# A helical minibinder on a Ras-associating domain

The surface covered by this binder runs across several strands of the target, a neighbouring helix and the adjoining loops. It presents hydrophobic side chains, charged groups and exposed backbone. The target is the Ras-associating domain of 1-phosphatidylinositol 4,5-bisphosphate phosphodiesterase epsilon-1 from Caenorhabditis elegans, and the 69-residue minibinder meets it mainly through its second and third helices.

Target sequence: QIFVLRITGAFADETAITVHSESGSTVKTVMQQALLNAGKNADQVEEYVLIEESLPAPSGEDPIEQRVLPLNEPIMDAVACWNGSMRRFVLRKKGS

Starting binder: GEREEALRLARFAKEVEENFPEPIRSVARMVRAYVEYYLRTGSPKYRRRAFREARDLAEMVIAFIEANQ

Predicted structure:
């Protein structure tokens, strides 16, 4: 089965990137594909982090929780823990 | 008008949430939350966010159908 992921953060204008993932695809593989889809150099993957964010209610009453995903983690293992919550993936260059 | 358009987005997102797996479902929940907030407050900011998220959701749904049998 092919999963469809949305990756935000690669563009300043909030344009998202769609990436396909197999059940065992690692965070690193997904980041490399996202970089390629953004017209960037996938060899630079270790200059980036992929962040999992939980989103607050629109009112902003709850704090945003963030976790940097380990490169070797299967990304669908992270998704399996979402349990109906609102979460997203953000690609961010280190130091930004 | 704009209220009816927003309600259609929420109905679309509900159908997607019921029929598609994560992480598509998370985007669907975001659409519904932004529509709900727009309808309660009248905020054009959250109307714009709801439409943007709904566009992304539709793209994800199409990609999922094309990638899977």
């Amino acid at each position: 089965q092919i999963f469809v992921l949305r990756i935000t953060g690669a563009f300043a204008d909030e344009t998202a990137i769609t990436v396909h993932s197999e059940s065992g695809s690692t965070v690193k593989t997904v980041m490399q594909q996202a970089l390629l889809n953004a017209g960037k150099n996938a060899d630079q993957v270790e200059e980036y982090v992929l962040i999992e964010e939980s989103l607050p209610a629109p009112s902003g009453e709850d704090p945003i929780e963030q976790r940097v995903l380990p490169l070797n983690e299967p990304i669908m293992d992270a998704v399996a823990c979402w349990n109906g919550s609102m979460r997203r993936f953000v690609l961010r260059k280190k130091g930004s | 008008g704009e209220r009816e358009e927003a309600l259609r987005l929420a109905r679309f997102a509900k159908e997607v949430e019921e029929n598609f797996p994560e992480p598509i479902r998370s985007v669907a929940r975001m659409v519904r939350a932004y529509v709900e907030y727009y309808l309660r407050t009248g905020s054009p900011k959250y109307r714009r966010r709801a439409f943007r998220e709904a566009r992304d959701l539709a793209e994800m749904v199409i990609a999922f159908i094309e990638a899977n049998q």

All structures and binding effects here come from computation rather than measurement. Each variant is made from, and compared with, the best design so far, called the parent.

## Helix 3 and the target's strands

Bearing D to F at position 56, in helix 3, the binder is predicted to bind much less strongly. D56 lies against target R6 and forms a salt bridge with it. The phenyl ring still touches R6 and also reaches target A16, but this nonpolar contact seems a poor exchange for the charge pair. The parent stays.

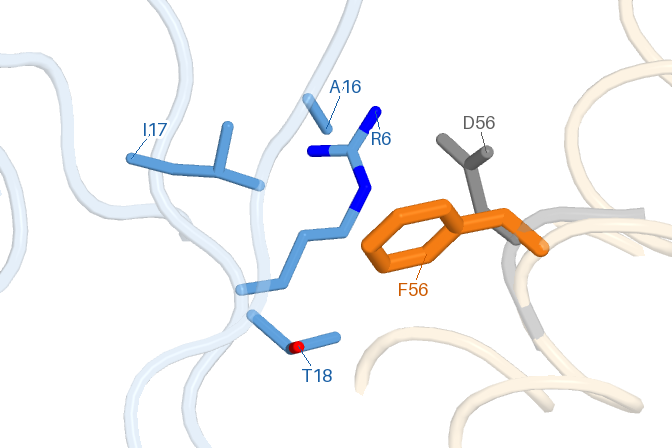
D to F at position 56 beside target R6, A16, I17 and T18, with the old side chain gray, the new one orange and target residues blue. Each close-up shows one of several predicted models, with close polar atoms joined by dashes; only those that persist from model to model count as bonds in the text.

Further along helix 3, A to G at position 63 weakens predicted binding. The alanine methyl rests on target V4, whereas glycine only grazes target V4 and H20. Glycine also favors helices less than alanine does, so both packing and helix stability may suffer. A63 is kept.

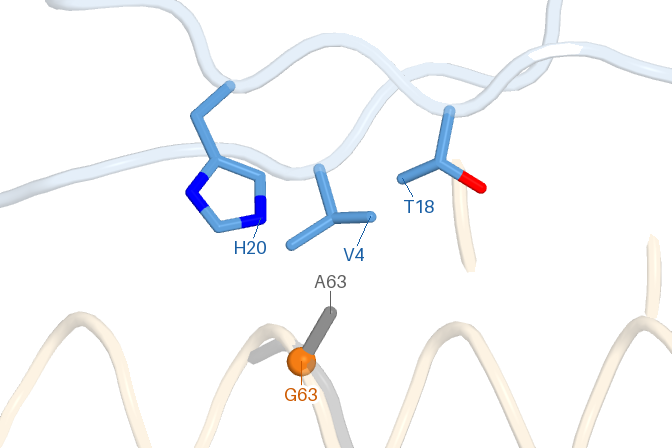
A to G at position 63, with target V4, T18 and H20.

The variant combining V to I at position 27, D to L at position 56 and A to G at position 63 is expected to bind far less strongly. In the parent, V27 and D56 meet target R6, and A63 meets target V4. The variant cannot be placed reliably on the target, so its contacts are unknown. Leucine cannot form a salt bridge and G63 is unfavorable alone, but the effect of I27 cannot be separated from theirs. None is retained.

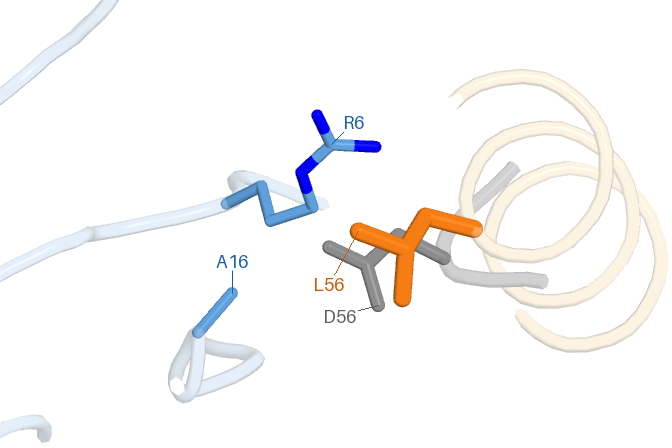
D to L at position 56, with target R6 and A16.

The substitution of N to Y at position 68, at the end of helix 3, reduces modelled affinity. N68 touches target I2 and hydrogen-bonds to its backbone, a task suited to a short amide. Tyrosine finds no lasting partner. Elsewhere, binder E22 leaves target V79, and binder R29 loses its hydrogen bond to target S85. The parent keeps N68.

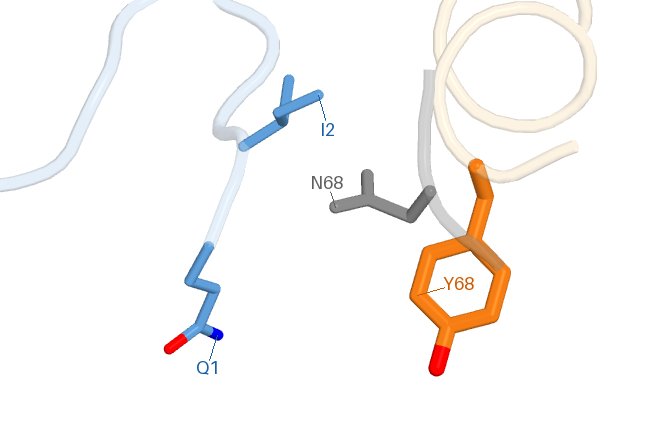
N to Y at position 68, with target Q1 and I2.

With D to Q at position 56, the binder is computed to bind less strongly. Glutamine remains against target R6 but forms no salt bridge, and binder Y37 loses touch with target S59. Since a neutral polar residue and an aromatic one both fall short, the negative charge probably matters. D56 stays.

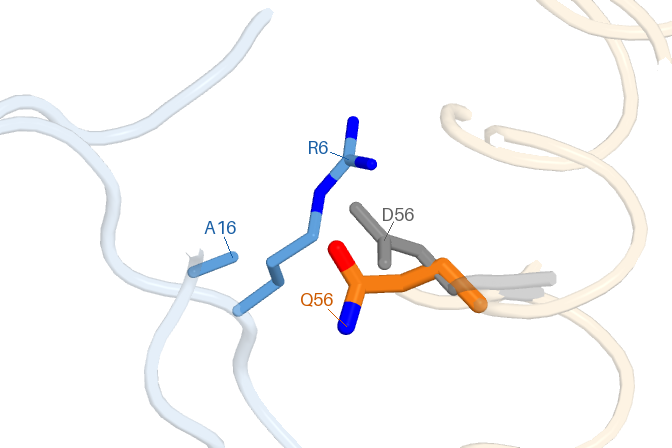
D to Q at position 56, with target R6 and A16.

## Helix 2 and the loop before it

Together, S to F at position 26, D to E at position 56 and A to D at position 67 greatly weaken predicted binding. In the parent, S26 sits against target W82 and hydrogen-bonds to the backbone of target R87, D56 pairs with target R6, and A67 touches target I2. No dependable complex emerges for the variant. A bulky ring at 26, a longer acid at 56 or a charge beside isoleucine could each be responsible, and all are dropped.

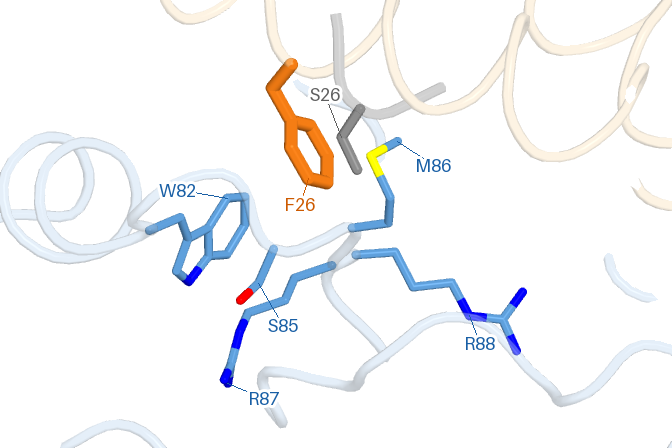
S to F at position 26, with target W82, S85, M86, R87 and R88.

The variant with E to F at position 22, in the loop before helix 2, is expected to bind much less strongly. E22 leans on V79 in the target's helix. An aromatic ring might seem suited to that hydrophobic neighbour, yet the binder's placement becomes uncertain, leaving no contacts to explain the loss. E22 remains.

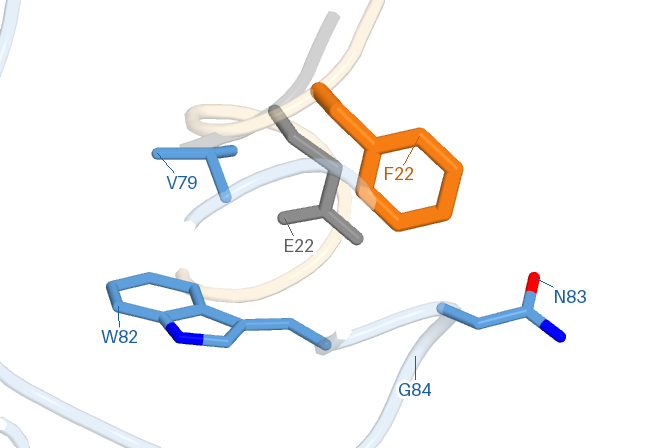
E to F at position 22, with target V79, W82, N83 and G84.

The substitution of Y to E at position 37, in helix 2, enhances predicted affinity. Like tyrosine, glutamate lies against P58 and S59 in a target loop, while binder A33 gains contact with target M86. The smaller side chain may let the helix settle more favorably, although its own partners are unchanged. This variant becomes the parent.

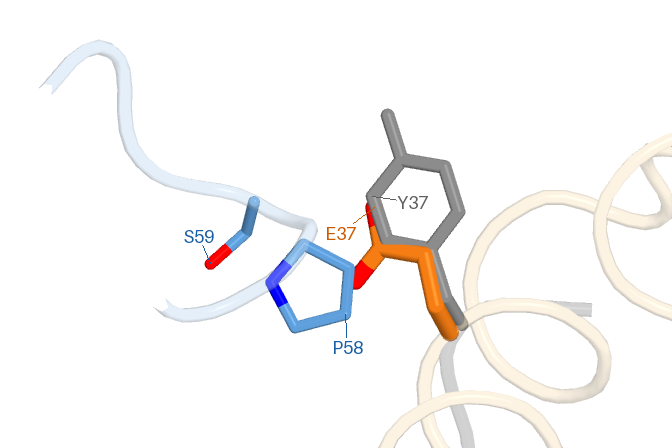
Y to E at position 37, with target P58 and S59.

Carrying R to K at position 29, in helix 2, the binder is predicted to bind far less strongly. R29 hydrogen-bonds to the backbone of target G84 and S85 and lies along G84 and M86. Lysine merely touches G84. Binder S26 also loses its hydrogen bond to target R87, and binder A33 leaves target M86. Because the charge is conserved, the likely requirement is arginine's broad guanidinium group, which can donate several hydrogen bonds in a plane. R29 is kept.

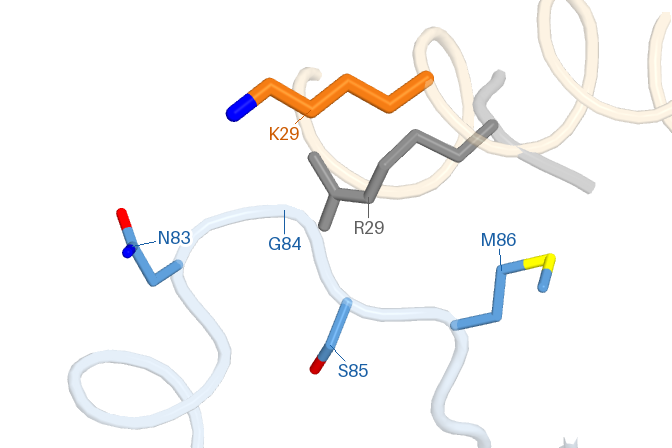
R to K at position 29, with target N83, G84, S85 and M86.

## Charged positions around the interface

Early in helix 3, R to Q at position 49 strengthens modelled binding. Neither residue makes a persistent contact with the target, so direct contacts do not explain the gain. Removing a positive charge might improve the electrostatics of a helix that faces target R6. Q49 joins E37 in the parent.

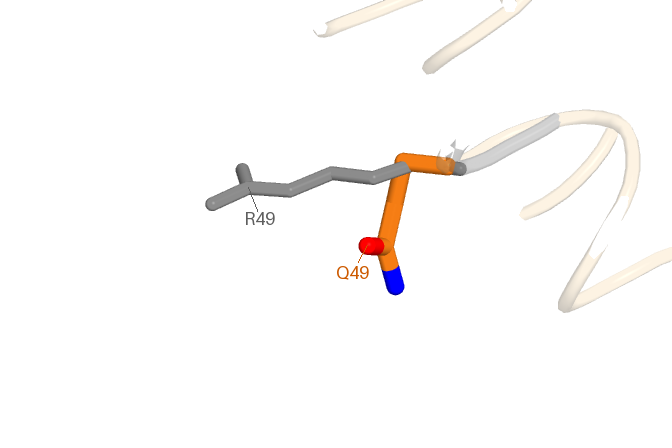
R to Q at position 49, with no target residue near enough to draw.

The variant with E to R at position 22 is expected to bind much less strongly. In this parent, E22 touches both V79 and W82 of the target. With arginine, as with phenylalanine, there is no trustworthy bound arrangement. Larger side chains may fit poorly here, and the reversed charge could add to the cost. The parent is unchanged.

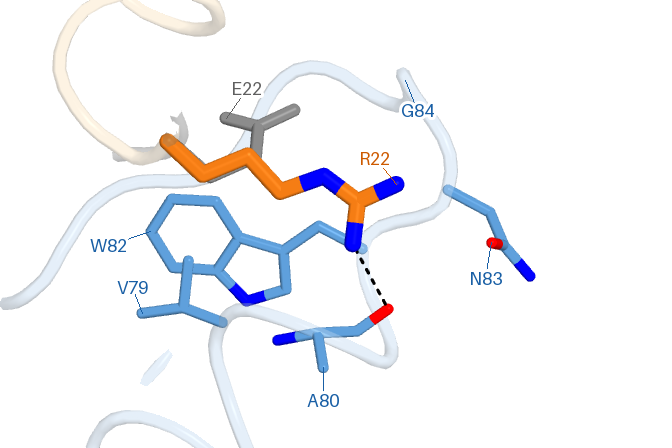
E to R at position 22, with target V79, A80, W82, N83 and G84.

The substitution of R to K at position 52, in helix 3, is roughly neutral for predicted affinity. R52 forms a salt bridge with target E14. Lysine instead rests against E14 and hydrogen-bonds to its backbone, while approaching the like charge of target R6. Gains and losses appear to balance, and R52 stays.

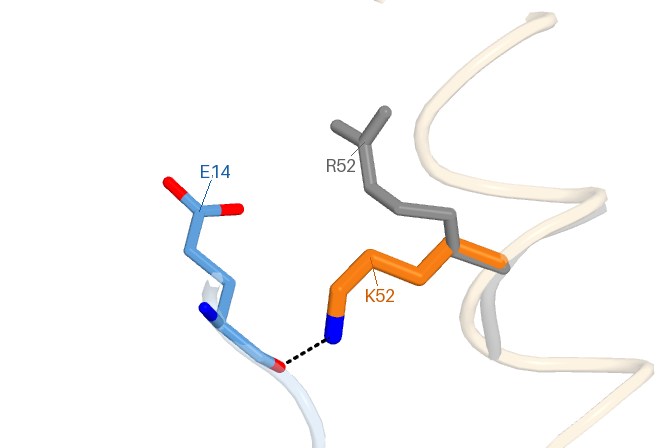
R to K at position 52, with target E14.

Bearing E to D at position 22, R to D at position 29 and E to I at position 37, the binder is computed to bind far less strongly. D22 keeps target W82 but trades target V79 for a hydrogen bond to the backbone of target G84. D29 touches only target M86, without arginine's backbone bonds. I37 keeps target P58 but not S59, and binder Y34 and Y46 both leave P58. Losing R29 is a plausible cause, given the lysine result, but this variant does not isolate it. None is carried forward.

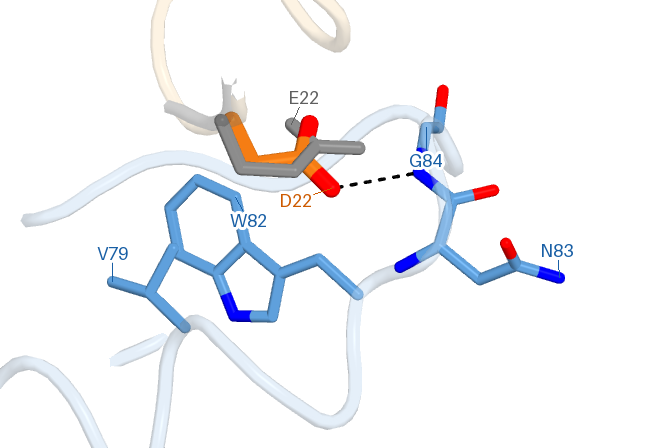
E to D at position 22, with target V79, W82, N83 and G84.

## Along the contact face of helix 2

Near the start of helix 2, S to G at position 26 weakens predicted binding. Serine's contact with target W82 and hydrogen bond to target R87 disappear, and glycine just brushes target M86. Binder E22 also leaves target V79, binder P23 leaves W82, and binder R29 loses its bond to target S85. The small hydroxyl side chain appears to help seat this whole region, and it is kept.

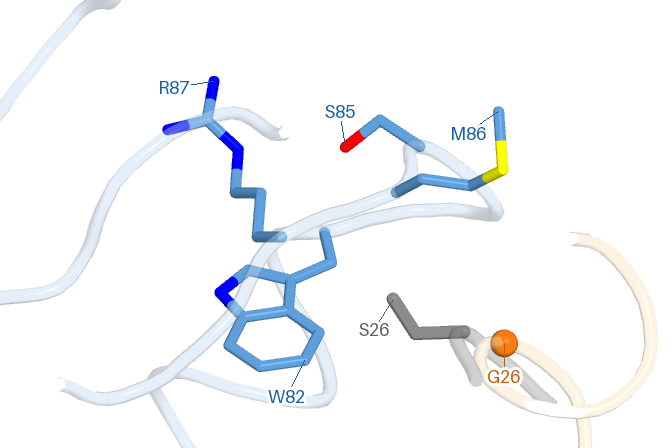
S to G at position 26, with target W82, S85, M86 and R87.

The variant with A to N at position 33 is expected to bind less strongly. Both residues touch target P58 and M86, but with asparagine, binder M30 loses target R87 and binder E37 loses target S59. A larger polar group between nonpolar partners may push the helix out of position. A33 remains.

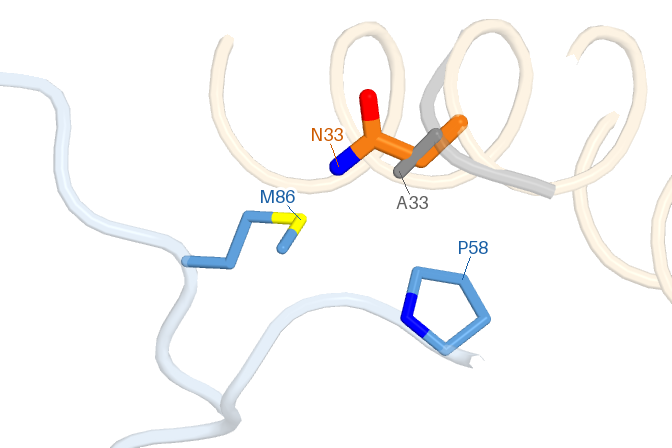
A to N at position 33, with target P58 and M86.

The substitution of E to Y at position 37, which restores the starting residue, reduces modelled affinity. Either side chain meets target P58 and S59, so these contacts offer no explanation. The preference for glutamate nevertheless holds with either R or Q at binder position 49, and E37 stays.

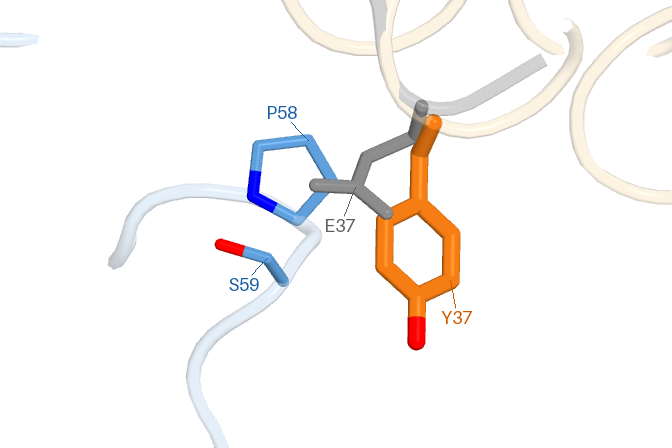
E to Y at position 37, with target P58 and S59.

## The scaffold and the edges of the interface

With G to N at position 1, A to G at position 13 and V to A at position 35, the binder is predicted to bind more strongly. These positions lie at the N terminus, in helix 1 and in helix 2, and none holds a stable target contact before or after. Binder R29 does gain packing against target S85, which suggests a small adjustment of the scaffold. No single substitution can be credited, and all three enter the parent.

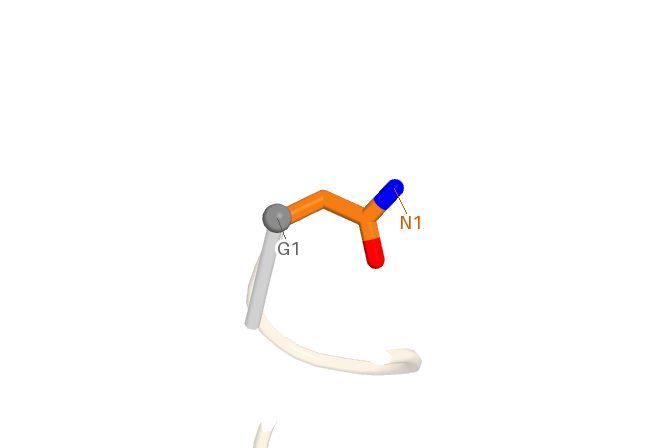
G to N at position 1, with no target residue near enough to draw.

In combination, E to D at position 37, E to L at position 59 and N to L at position 68 greatly weaken computed binding. The shorter D37 reaches target P58 but no longer S59. E59 only skims target T18 and N68 bonds to the backbone of target I2, whereas neither leucine engages the target steadily. Packing is also lost between binder E22, R29 and Y34 and target W82, S85 and P58, respectively. The loss at 68 echoes the tyrosine variant, but the cost cannot be divided among the substitutions. The parent stands.

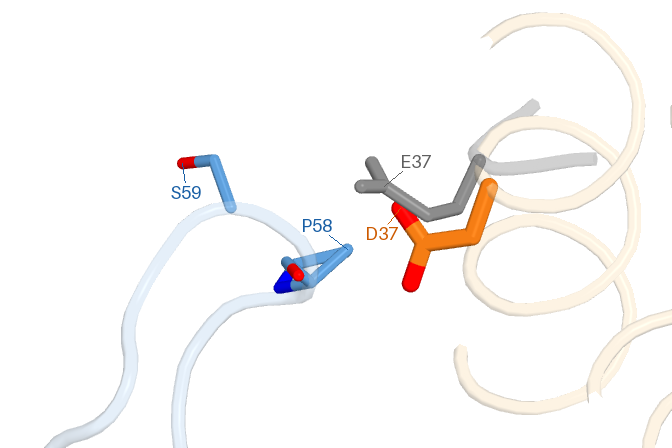
E to D at position 37, with target P58 and S59.

The variant with E to V at position 22 is expected to bind less strongly. Valine keeps target V79 but exchanges target W82 for N83. Binder R25 now touches target G84, and binder S26 bonds to the backbone of target S85. However, binder P23 leaves target V4, and binder R29 loses both its bond and its packing with S85. The short, branched residue seems to shift this region into a less favorable arrangement, and E22 is kept.

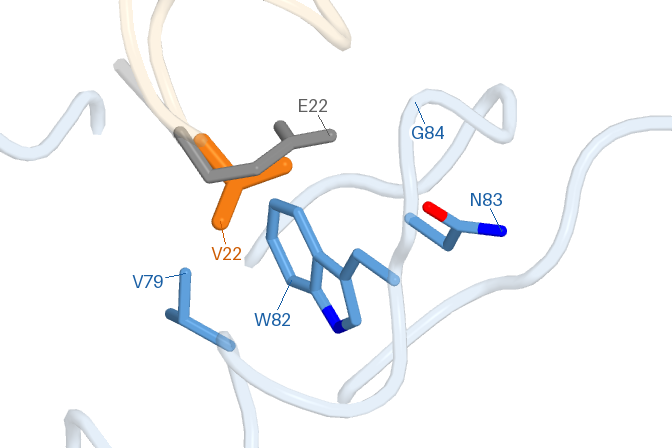
E to V at position 22, with target V79, W82, N83 and G84.

## The interface as a whole

The best design carries G to N at position 1, A to G at position 13, V to A at position 35, Y to E at position 37 and R to Q at position 49. It is predicted to bind far more strongly than the starting binder, and its interface is modelled with confidence.

Final binder: NEREEALRLARFGKEVEENFPEPIRSVARMVRAYAEEYLRTGSPKYRRQAFREARDLAEMVIAFIEANQ

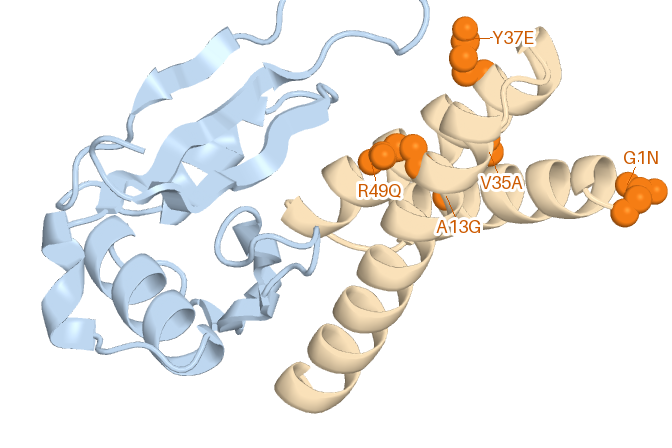
The whole final complex, with the target pale blue, the binder pale orange and side chains that differ from the start as orange spheres.

The predictions favor a binder that answers the target's charges and exposed backbone with specific side chains: aspartate at 56 for target R6, arginine at 29 for target G84 and S85, serine at 26 for target R87, and asparagine at 68 for target I2. Glutamate is the preferred residue among those tried at 22 and 37, although neither forms a salt bridge with the target. Alanine suits the close contacts at 33 and 63, and position 52 accepts arginine or lysine. Binder P23, M30, M60 and F64 supply nonpolar packing, though no variant tests them.

The changes to avoid, by these predictions, are removing the charge at 56, replacing E22 or R29, putting glycine at 26 or 63, and trading backbone hydrogen bonds for hydrophobic bulk. Predicted gains come from preserving those contacts while adjusting position 37 and residues with no steady hold on the target.